Stepwise editing of a minibinder against a head-tail adaptor protein

The target was a head-tail adaptor protein from Alphaproteobacteria.

Target sequence: MSGIAIGEMRERVTLQSPSRTPDGAGGAEVTWTSGATVWAKVEDRGGSERLAGERLAAGTKLRLTIRYRSGITTEMRVLWNARVLNIRAVGNPDGRKRFLVLDCEEET

Starting binder sequence: GDIEVDVERDKGKIIMIRVMSKKKDKKEALDEMIEIVAKNLGMSVEKIKKKVLEIMKKKPPSNNLELDVYLEKGDKKTIDLFIIQ

Structure prediction before any mutation:
């Protein structure tokens, strides 16, 4: 596959990283720090999730394509149009450092 | 305004510049867009203009004009430039 996402990255998304702070009760509070806001191609991967029962529809699956950048991990999430997308996998589709593909599941 | 600029950075290095114009005068818009890219990258206007003109010989742009510039890790030798309408 060539650099096919170049003209297709038309959505604005914000990358977020977790920060864990002890809560004084033996657990940890997770807060989310916003990092870069970038252009992304957003694809609905589960066109069939509308056909699934309530169980399957809870995890809307989206594939995002962004310009390659360092430091993206599956502990991060994405904000897109006030929607929270949890990153489940990070891929480098052409083996070069040009693009990243983020397989995400929407948090309800 | 008529020209919008978005710059994406990774660890302080520019990895993408997108310049979008709503101006109807394509030559005027393109000259300004080239200067914006050159300024952001610290490159000569002539080098950016040469790349743009080579692209335009193949396909002149329509009314809406966008210049997308990509760099790998901010490396000017890896610059990829696209004109999109």
């Amino acid at each position: 596959m060539s650099g096919i996402a170049i003209g297709e990255m038309r959505e604005r998304v914000t990358l977020q990283s977790p920060s864990r702070t002890p809560d004084g009760a033996g657990g940890a509070e997770v807060t989310w720090t916003s990092g870069a806001t970038v252009w992304a191609k957003v694809e609905d991967r589960g066109g069939s999730e509308r056909l699934a029962g309530e169980r399957l529809a809870a995890g809307t699956k989206l594939r995002l394509t962004i310009r390659y950048r360092s430091g993206i991990t599956t502990e991060m999430r994405v904000l897109w149009n006030a929607r929270v997308l949890n990153i489940r996998a990070v891929g480098n589709p052409d083996g070069r450092k040009r693009f990243l593909v983020l397989d995400c599941e929407e948090e309800t | 305004g008529d020209i919008e600029v978005d710059v994406e950075r990774d660890k302080g290095k520019i990895i993408m510049i997108r310049v979008m114009s709503k101006k109807k005068d394509k030559k005027e818009a393109l000259d300004e867009m080239i200067e914006i890219v050159a300024k952001n990258l610290g490159m000569s206007v002539e080098k950016i203009k040469k790349k743009v003109l080579e692209i335009m010989k193949k396909k002149p742009p329509s009314n809406n004009l966008e210049l997308d510039v990509y760099l790998e890790k901010g490396d000017k030798k890896t610059i990829d430039l696209f004109i999109i309408q």

All structures and effects on binding described here were predicted by computation, and none was measured.

The first candidate carried Y70R, in the binder's third strand, where the tyrosine had rested against target I6, M9 and R67. Predicted affinity was far lower than for the starting design, which remained the parent, the best design so far and the basis for further edits. No reliable binding pose emerged. Arginine probably suited neither the nonpolar I6 and M9 of the target nor its positively charged R67.

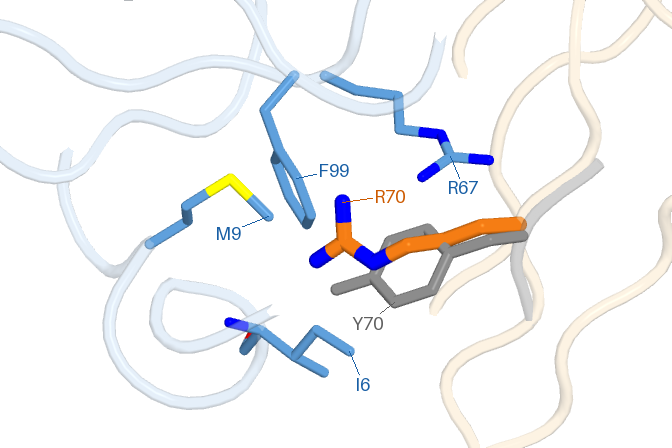
Y70R overlaid on the parent's pose, with the old side chain gray, the new one orange, and target I6, M9, R67 and F99 blue. Here and below, any dashes link polar atoms that lie close in one sampled model; only those that persist from model to model count as bonds in the text.

D80E lengthened an acidic side chain in the fourth strand that had made no lasting contact with the target. Predicted binding was improved, and the edit was kept. The glutamate formed a salt bridge with target R98, presumably helped by the reach of its extra methylene. Binder I15 also gained a backbone hydrogen bond to target R67, and binder M16 met target M9.

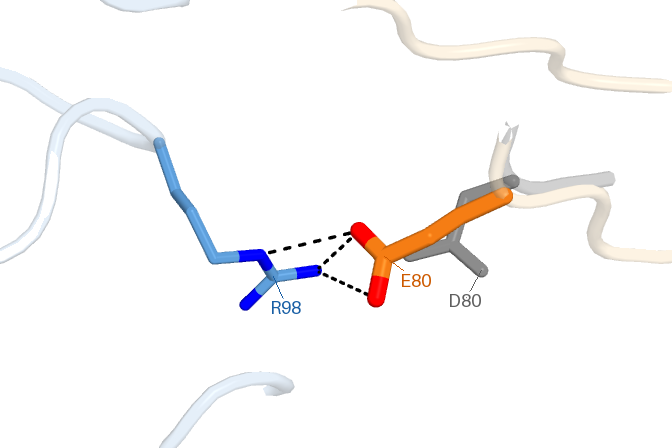
D80E beside target R98.

In the second strand, M16K replaced the methionine that now lay against target M9. Computed binding went down sharply, and the candidate could not be placed on the target with confidence. The likely cost was burying a charge at a site suited to nonpolar packing.

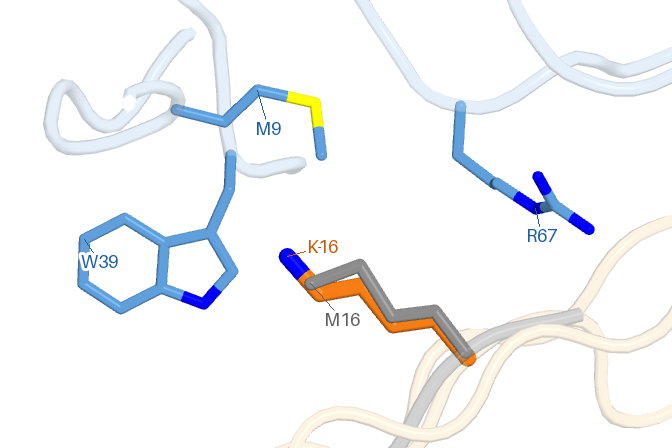
M16K overlaid on the parent's pose, with target M9, W39 and R67.

The next candidate was D6N+E8Q+E72D+K73D. In the first strand, binder D6 had touched target W39, while binder E8 lay against target V38 and hydrogen-bonded to the W39 backbone. In a loop, binder E72 had grazed target R67, K97 and R98, and binder K73 sat near the like charge of K97. The candidate came out far behind in the prediction and had no dependable pose. Neutralizing two first-strand acids may have hurt on this arginine-rich surface, but the four edits were not separated.

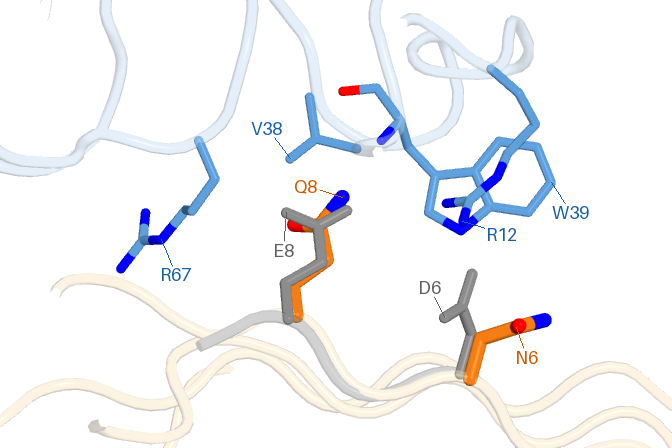
E8Q and D6N overlaid on the parent's pose, with target R12, V38, W39 and R67.

Y70M exchanged the tyrosine, then in contact with target I6, M9, R67 and F99, for methionine. Predicted affinity was higher, and this candidate became the parent. Binder M70 touched target I6, R67, R98 and F99. Target I6 also gained packing from binder M16 and D68 and a hydrogen bond to its backbone from binder R18, although binder D6 and M16 lost contact with target W39 and M9, respectively. A flexible nonpolar chain may have let the sheet settle more closely around target I6.

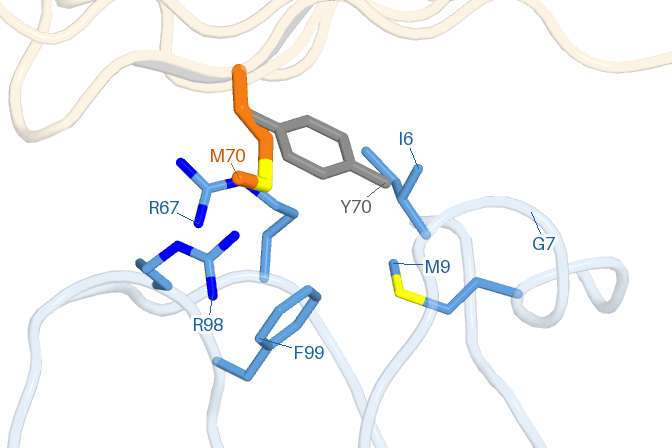
Y70M among target I6, G7, M9, R67, R98 and F99.

R9Y+M16F+M70Y+E80D reversed both retained edits and added two aromatic residues. Binder R9 had made a backbone hydrogen bond to target R69, and binder M16 had touched target I6, W39 and R67; binder M70 and E80 held the contacts already described. Predicted binding was reduced. The backbone bond survived and binder F16 added target M9, but binder Y70 reached only target I6 and R67, and the salt bridge to target R98 disappeared. The reversions could account for the decline, leaving the effect of M16F unresolved.

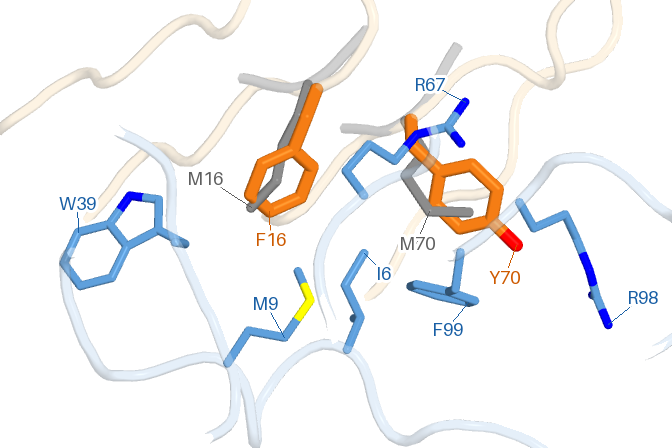
M16F and M70Y with target I6, M9, W39, R67, R98 and F99.

E80Y placed a tyrosine where glutamate had paired with target R98. Computed binding went down. The ring still lay against that arginine, and binder M16 regained target M9, while binder E72 lost contact with target K97. Packing against target R98 was apparently a poor substitute for pairing with its charge.

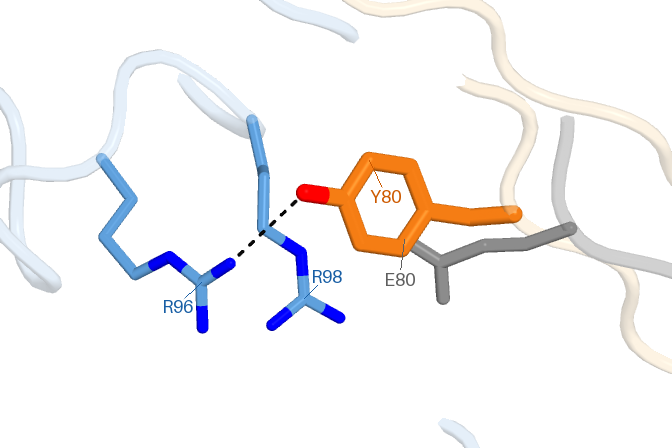
E80Y near target R96 and R98.

K24P altered a loop residue that had no persistent target contact. Predicted binding was essentially unchanged, and the edit was not kept. The proline likewise stayed clear of the target, which probably explained its tolerance. A contact between binder K73 and target K97 was lost at little apparent cost.

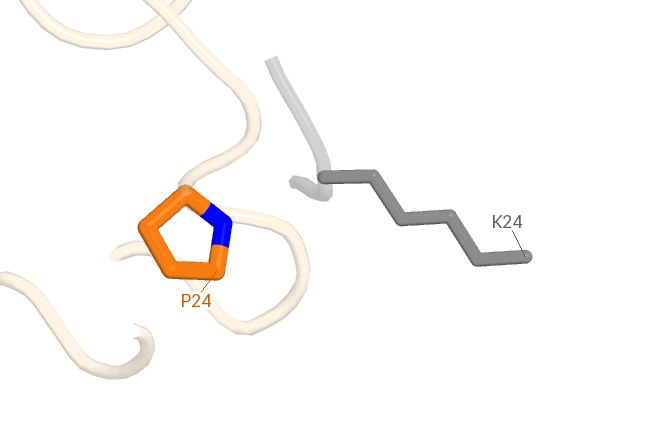
K24P with the two binders superposed and no target residue close enough to draw.

Four sites changed together in R9Y+K11H+E66F+L71Q. Binder R9 had bonded through its backbone to target R69, and the binder's loop residue K11 had brushed target S70. In the third strand, binder E66 had formed a salt bridge with target R10, and binder L71 a backbone hydrogen bond with target R67. Predicted affinity was much lower. Binder Y9 kept the backbone bond and H11 hydrogen-bonded to target S70, but binder F66 and Q71 both disengaged. Losing those two polar links plausibly outweighed the gain.

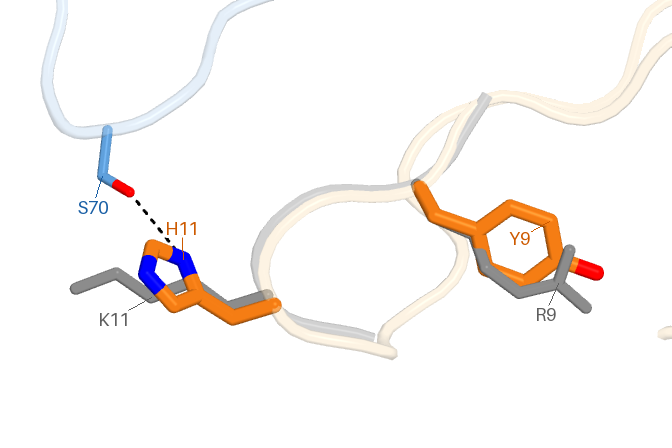
R9Y and K11H with target S70.

I55E introduced an acid into the second helix, at a position that had not engaged the target. The candidate came out about level in the prediction, and the parent was retained. The glutamate made no stable contact either, consistent with a site outside the interface.

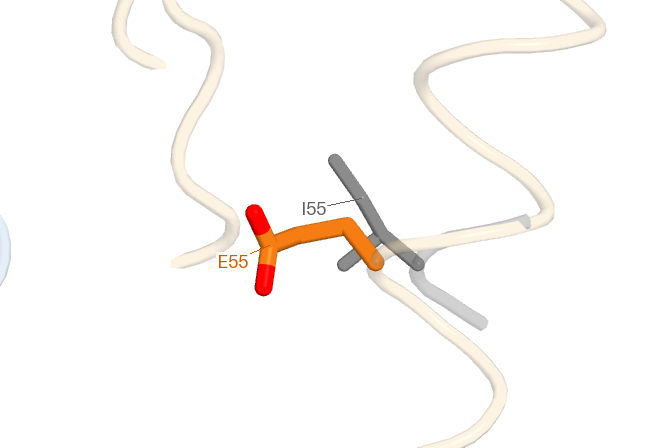
I55E, with no target residue near enough to be shown.

M70F substituted phenylalanine for the methionine lying against target I6, R67, R98 and F99. Predicted binding was greatly reduced. The ring kept all of these partners except R98, but binder M16 lost target I6, and binder E72 and K73 lost target K97. Hydrophobicity alone seemed insufficient here, since both aromatic residues tried fared worse than the more pliable methionine.

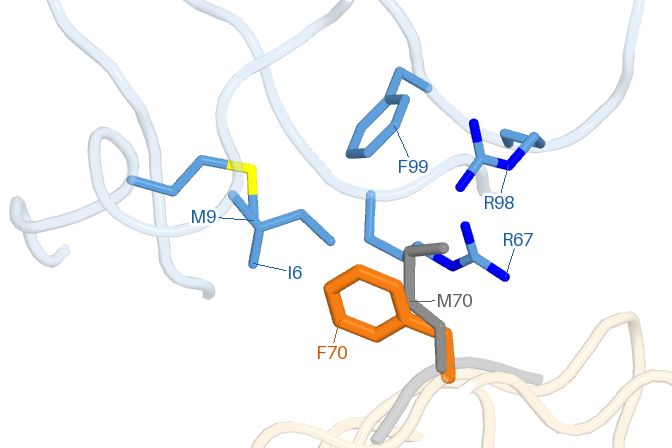
M70F among target I6, M9, R67, R98 and F99.

E8K+R9I+R18A+M70R spanned three strands. Binder R18, in the second, had hydrogen-bonded to the backbone of target I6 and M9 and leaned on target W39, close to the like charge of target R10. Binder E8 had engaged target V38 and W39, binder R9 target R69, and binder M70 the patch around target I6 and F99. Computed binding went down steeply, with no credible pose. M70R echoed the arginine tried earlier at that site, although the charge reversal at position 8 and the truncation at position 18 could also have contributed.

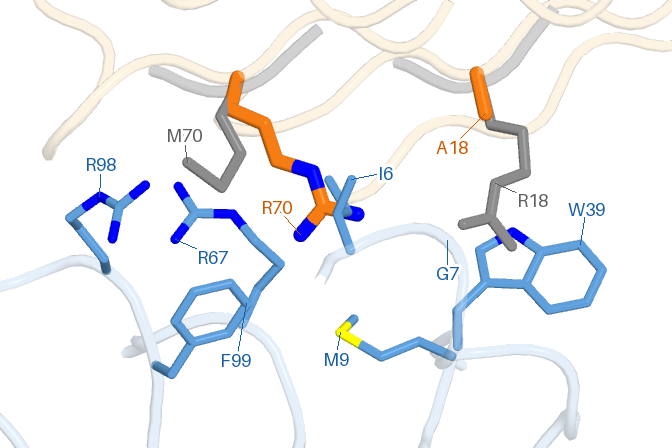
M70R and R18A overlaid on the parent's pose, with target I6, G7, M9, W39, R67, R98 and F99.

R9Y+V52A+M70Y+E80D again replaced the methionine beside target I6 and the glutamate paired with target R98. It also changed binder R9, backbone-bonded to target R69, and binder V52, a second-helix residue without a regular target partner. This candidate fell far behind in the prediction. Yet the backbone bond persisted, binder Y70 touched target I6, M9, R67 and F99, and even binder D80 bridged to target R98. Binder E72 lost target K97, but the contacts did not explain so large a decline. V52A might have loosened the binder's own packing.

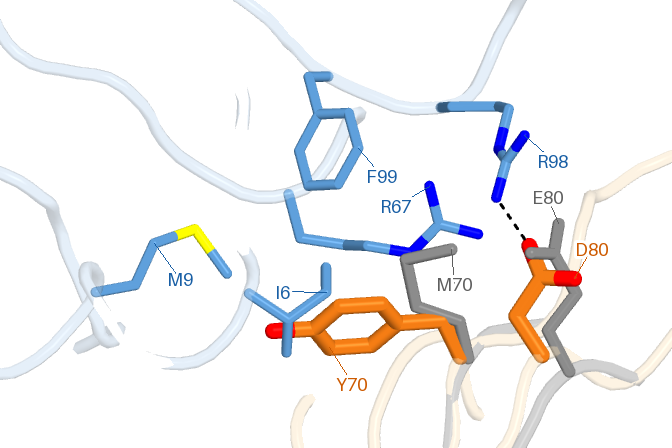
M70Y and E80D with target I6, M9, R67, R98 and F99.

R18Y changed only the arginine that lay on target W39 and bonded to the backbone of target I6 and M9. Predicted affinity was far lower, and no pose could be assigned confidently. Although the edit removed a positive charge near target R10, tyrosine probably could not replace the hydrogen bonds donated by a guanidinium group.

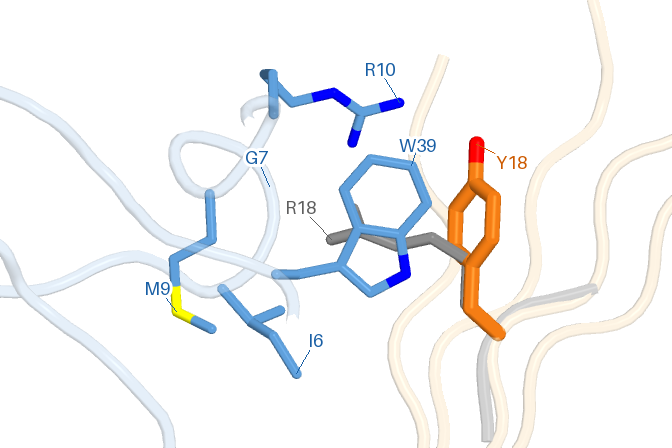
R18Y overlaid on the parent's pose, with target I6, G7, M9, R10 and W39.

With E8W, tryptophan took the place of the glutamate that touched target V38 and hydrogen-bonded to the backbone of target W39. Predicted binding was severely reduced, leaving the binder's placement uncertain. An indole cannot accept a hydrogen bond as a carboxylate does, and its bulk may also have crowded the site.

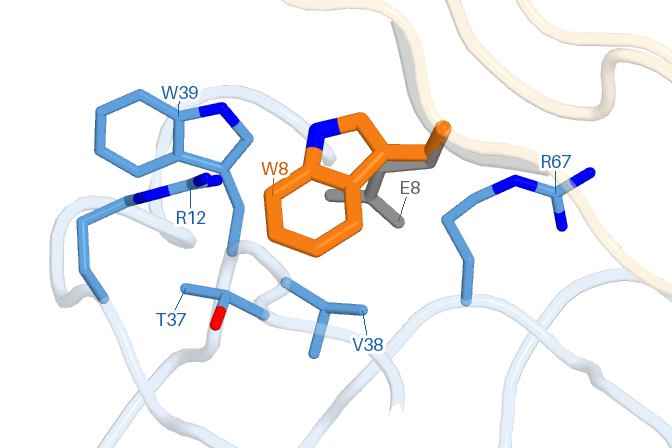
E8W overlaid on the parent's pose, with target R12, T37, V38, W39 and R67.

Another candidate combined V7I+R9K+K11E+Q85N. Binder V7, in the first strand, and the terminal Q85 had made no consistent target contact; binder R9 had its backbone bond to target R69, and binder K11 only skimmed target S70. Computed binding went up, and all four edits passed into the new parent. Binder E11 hydrogen-bonded to target S70, binder K9 preserved the backbone bond, and binder I7 and N85 stayed out of contact, while binder K73 lost target K97. The new bond and a more negative charge facing a basic surface may have helped, but no edit was tested alone.

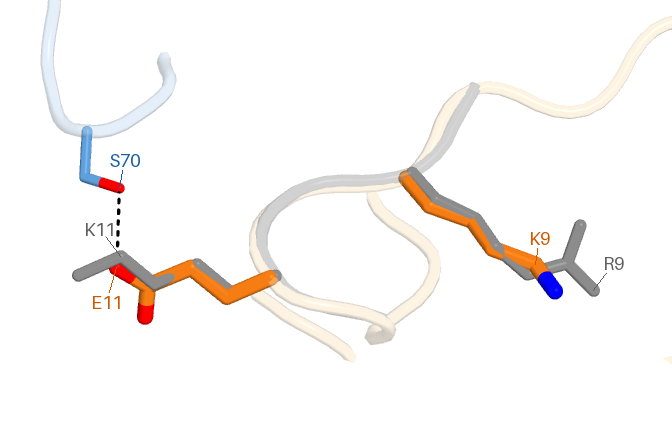
R9K and K11E with target S70.

R18F put a nonpolar ring in place of the arginine, which still touched target W39 and bonded to the backbone of target I6 and M9. The prediction put this candidate far behind the parent, without a trustworthy pose. As with tyrosine, the chance of aromatic packing apparently could not make up for the arginine's hydrogen bonds.

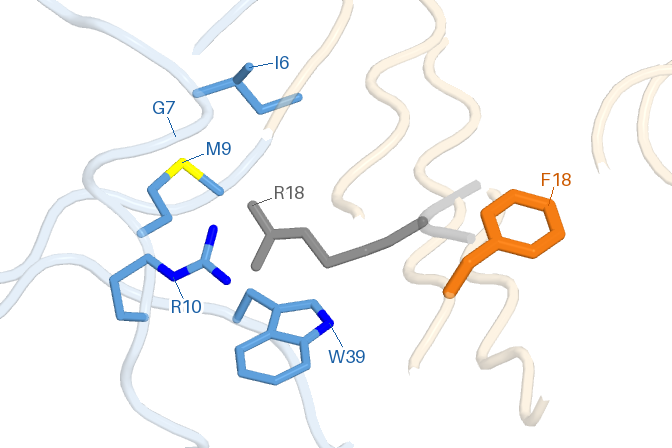
R18F overlaid on the parent's pose, with target I6, G7, M9, R10 and W39.

I15Y enlarged a second-strand residue that had nestled against target R67 and R69 and made a backbone hydrogen bond to R67. Predicted affinity was lower. The tyrosine kept that bond but packed against target R67 and Y68. Binder D10 and E72 gained salt bridges to target R69 and R96, respectively, and E72 shifted its packing from target K97 to R98. Meanwhile, binder M70 lost target R98 and binder I84 lost target G7. The larger ring seemingly disturbed packing that mattered more than the added charge pairs.

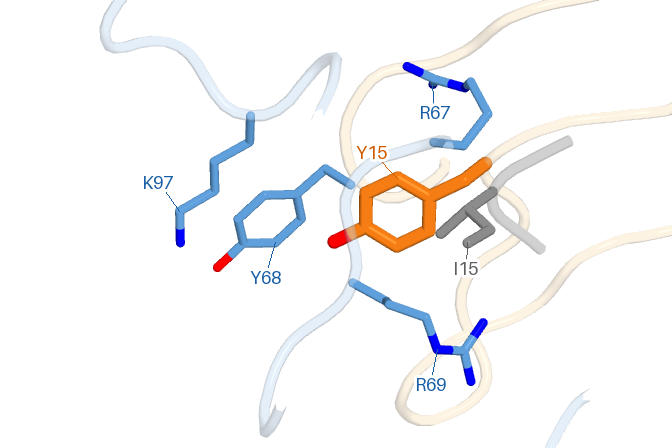
I15Y beside target R67, Y68, R69 and K97.

D68P introduced proline into the third strand, where aspartate had touched target I6. Computed binding went down by a wide margin. The binder shifted on the target, the proline found no steady partner, and binder M70 came away from target I6, R67 and F99. Proline lacks an amide hydrogen and restricts the backbone, so it probably distorted the strand carrying that methionine.

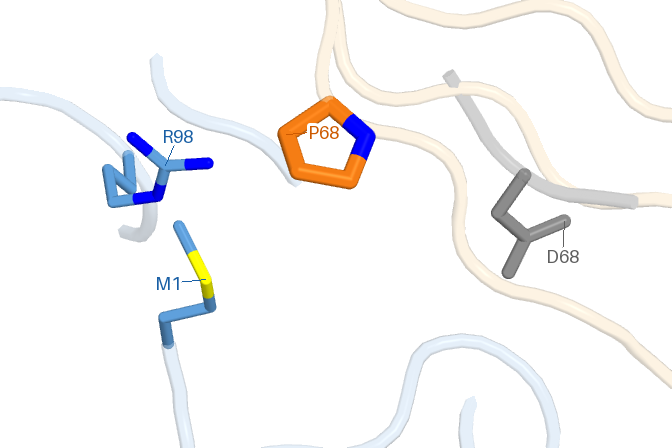
D68P with the parent overlaid on the candidate's pose, showing target M1 and R98.

The best design overall was V7I+R9K+K11E+Y70M+D80E+Q85N. Its predicted affinity was far higher than that of the starting design, and its interface was modelled with confidence.

Final binder sequence: GDIEVDIEKDEGKIIMIRVMSKKKDKKEALDEMIEIVAKNLGMSVEKIKKKVLEIMKKKPPSNNLELDVMLEKGDKKTIELFIIN

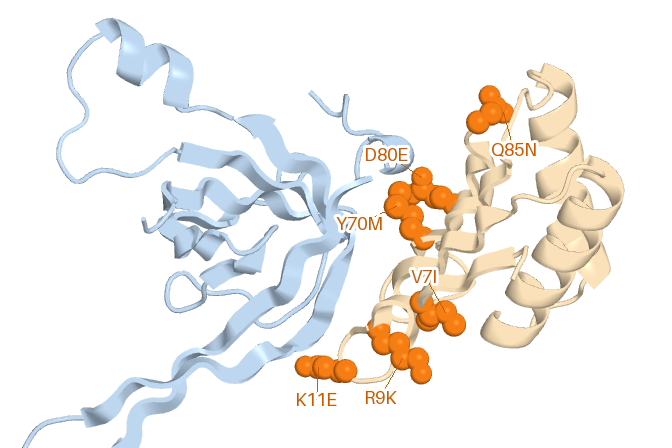
The whole final complex, with the target pale blue, the binder pale orange, and side chains that differ from the start as orange spheres.

Taken together, the predictions favored a sheet that covered the nonpolar patch around target I6 and met the surrounding arginines with acids. On the binder, they favored flexible methionine at position 70, methionine over lysine at 16, and isoleucine over tyrosine at 15. Arginine at 18 and glutamate at 8, both hydrogen-bonded to the target backbone, were preferred to every replacement tried. Glutamate at 80 suited target R98 better than aspartate or tyrosine did. Binder D6 and E66 paired with target R12 and R10, binder D10 and E11 bonded to target S70, and the backbone at binder positions 9, 15 and 71 held target R69 and R67, although the separate value of these links was not established. The predictions disfavored positive charge at binder positions 16 and 70, aromatic rings at 8, 15, 18, 70 and 80, and proline at 68, while single edits away from the interface, at 24 and 55, made little difference.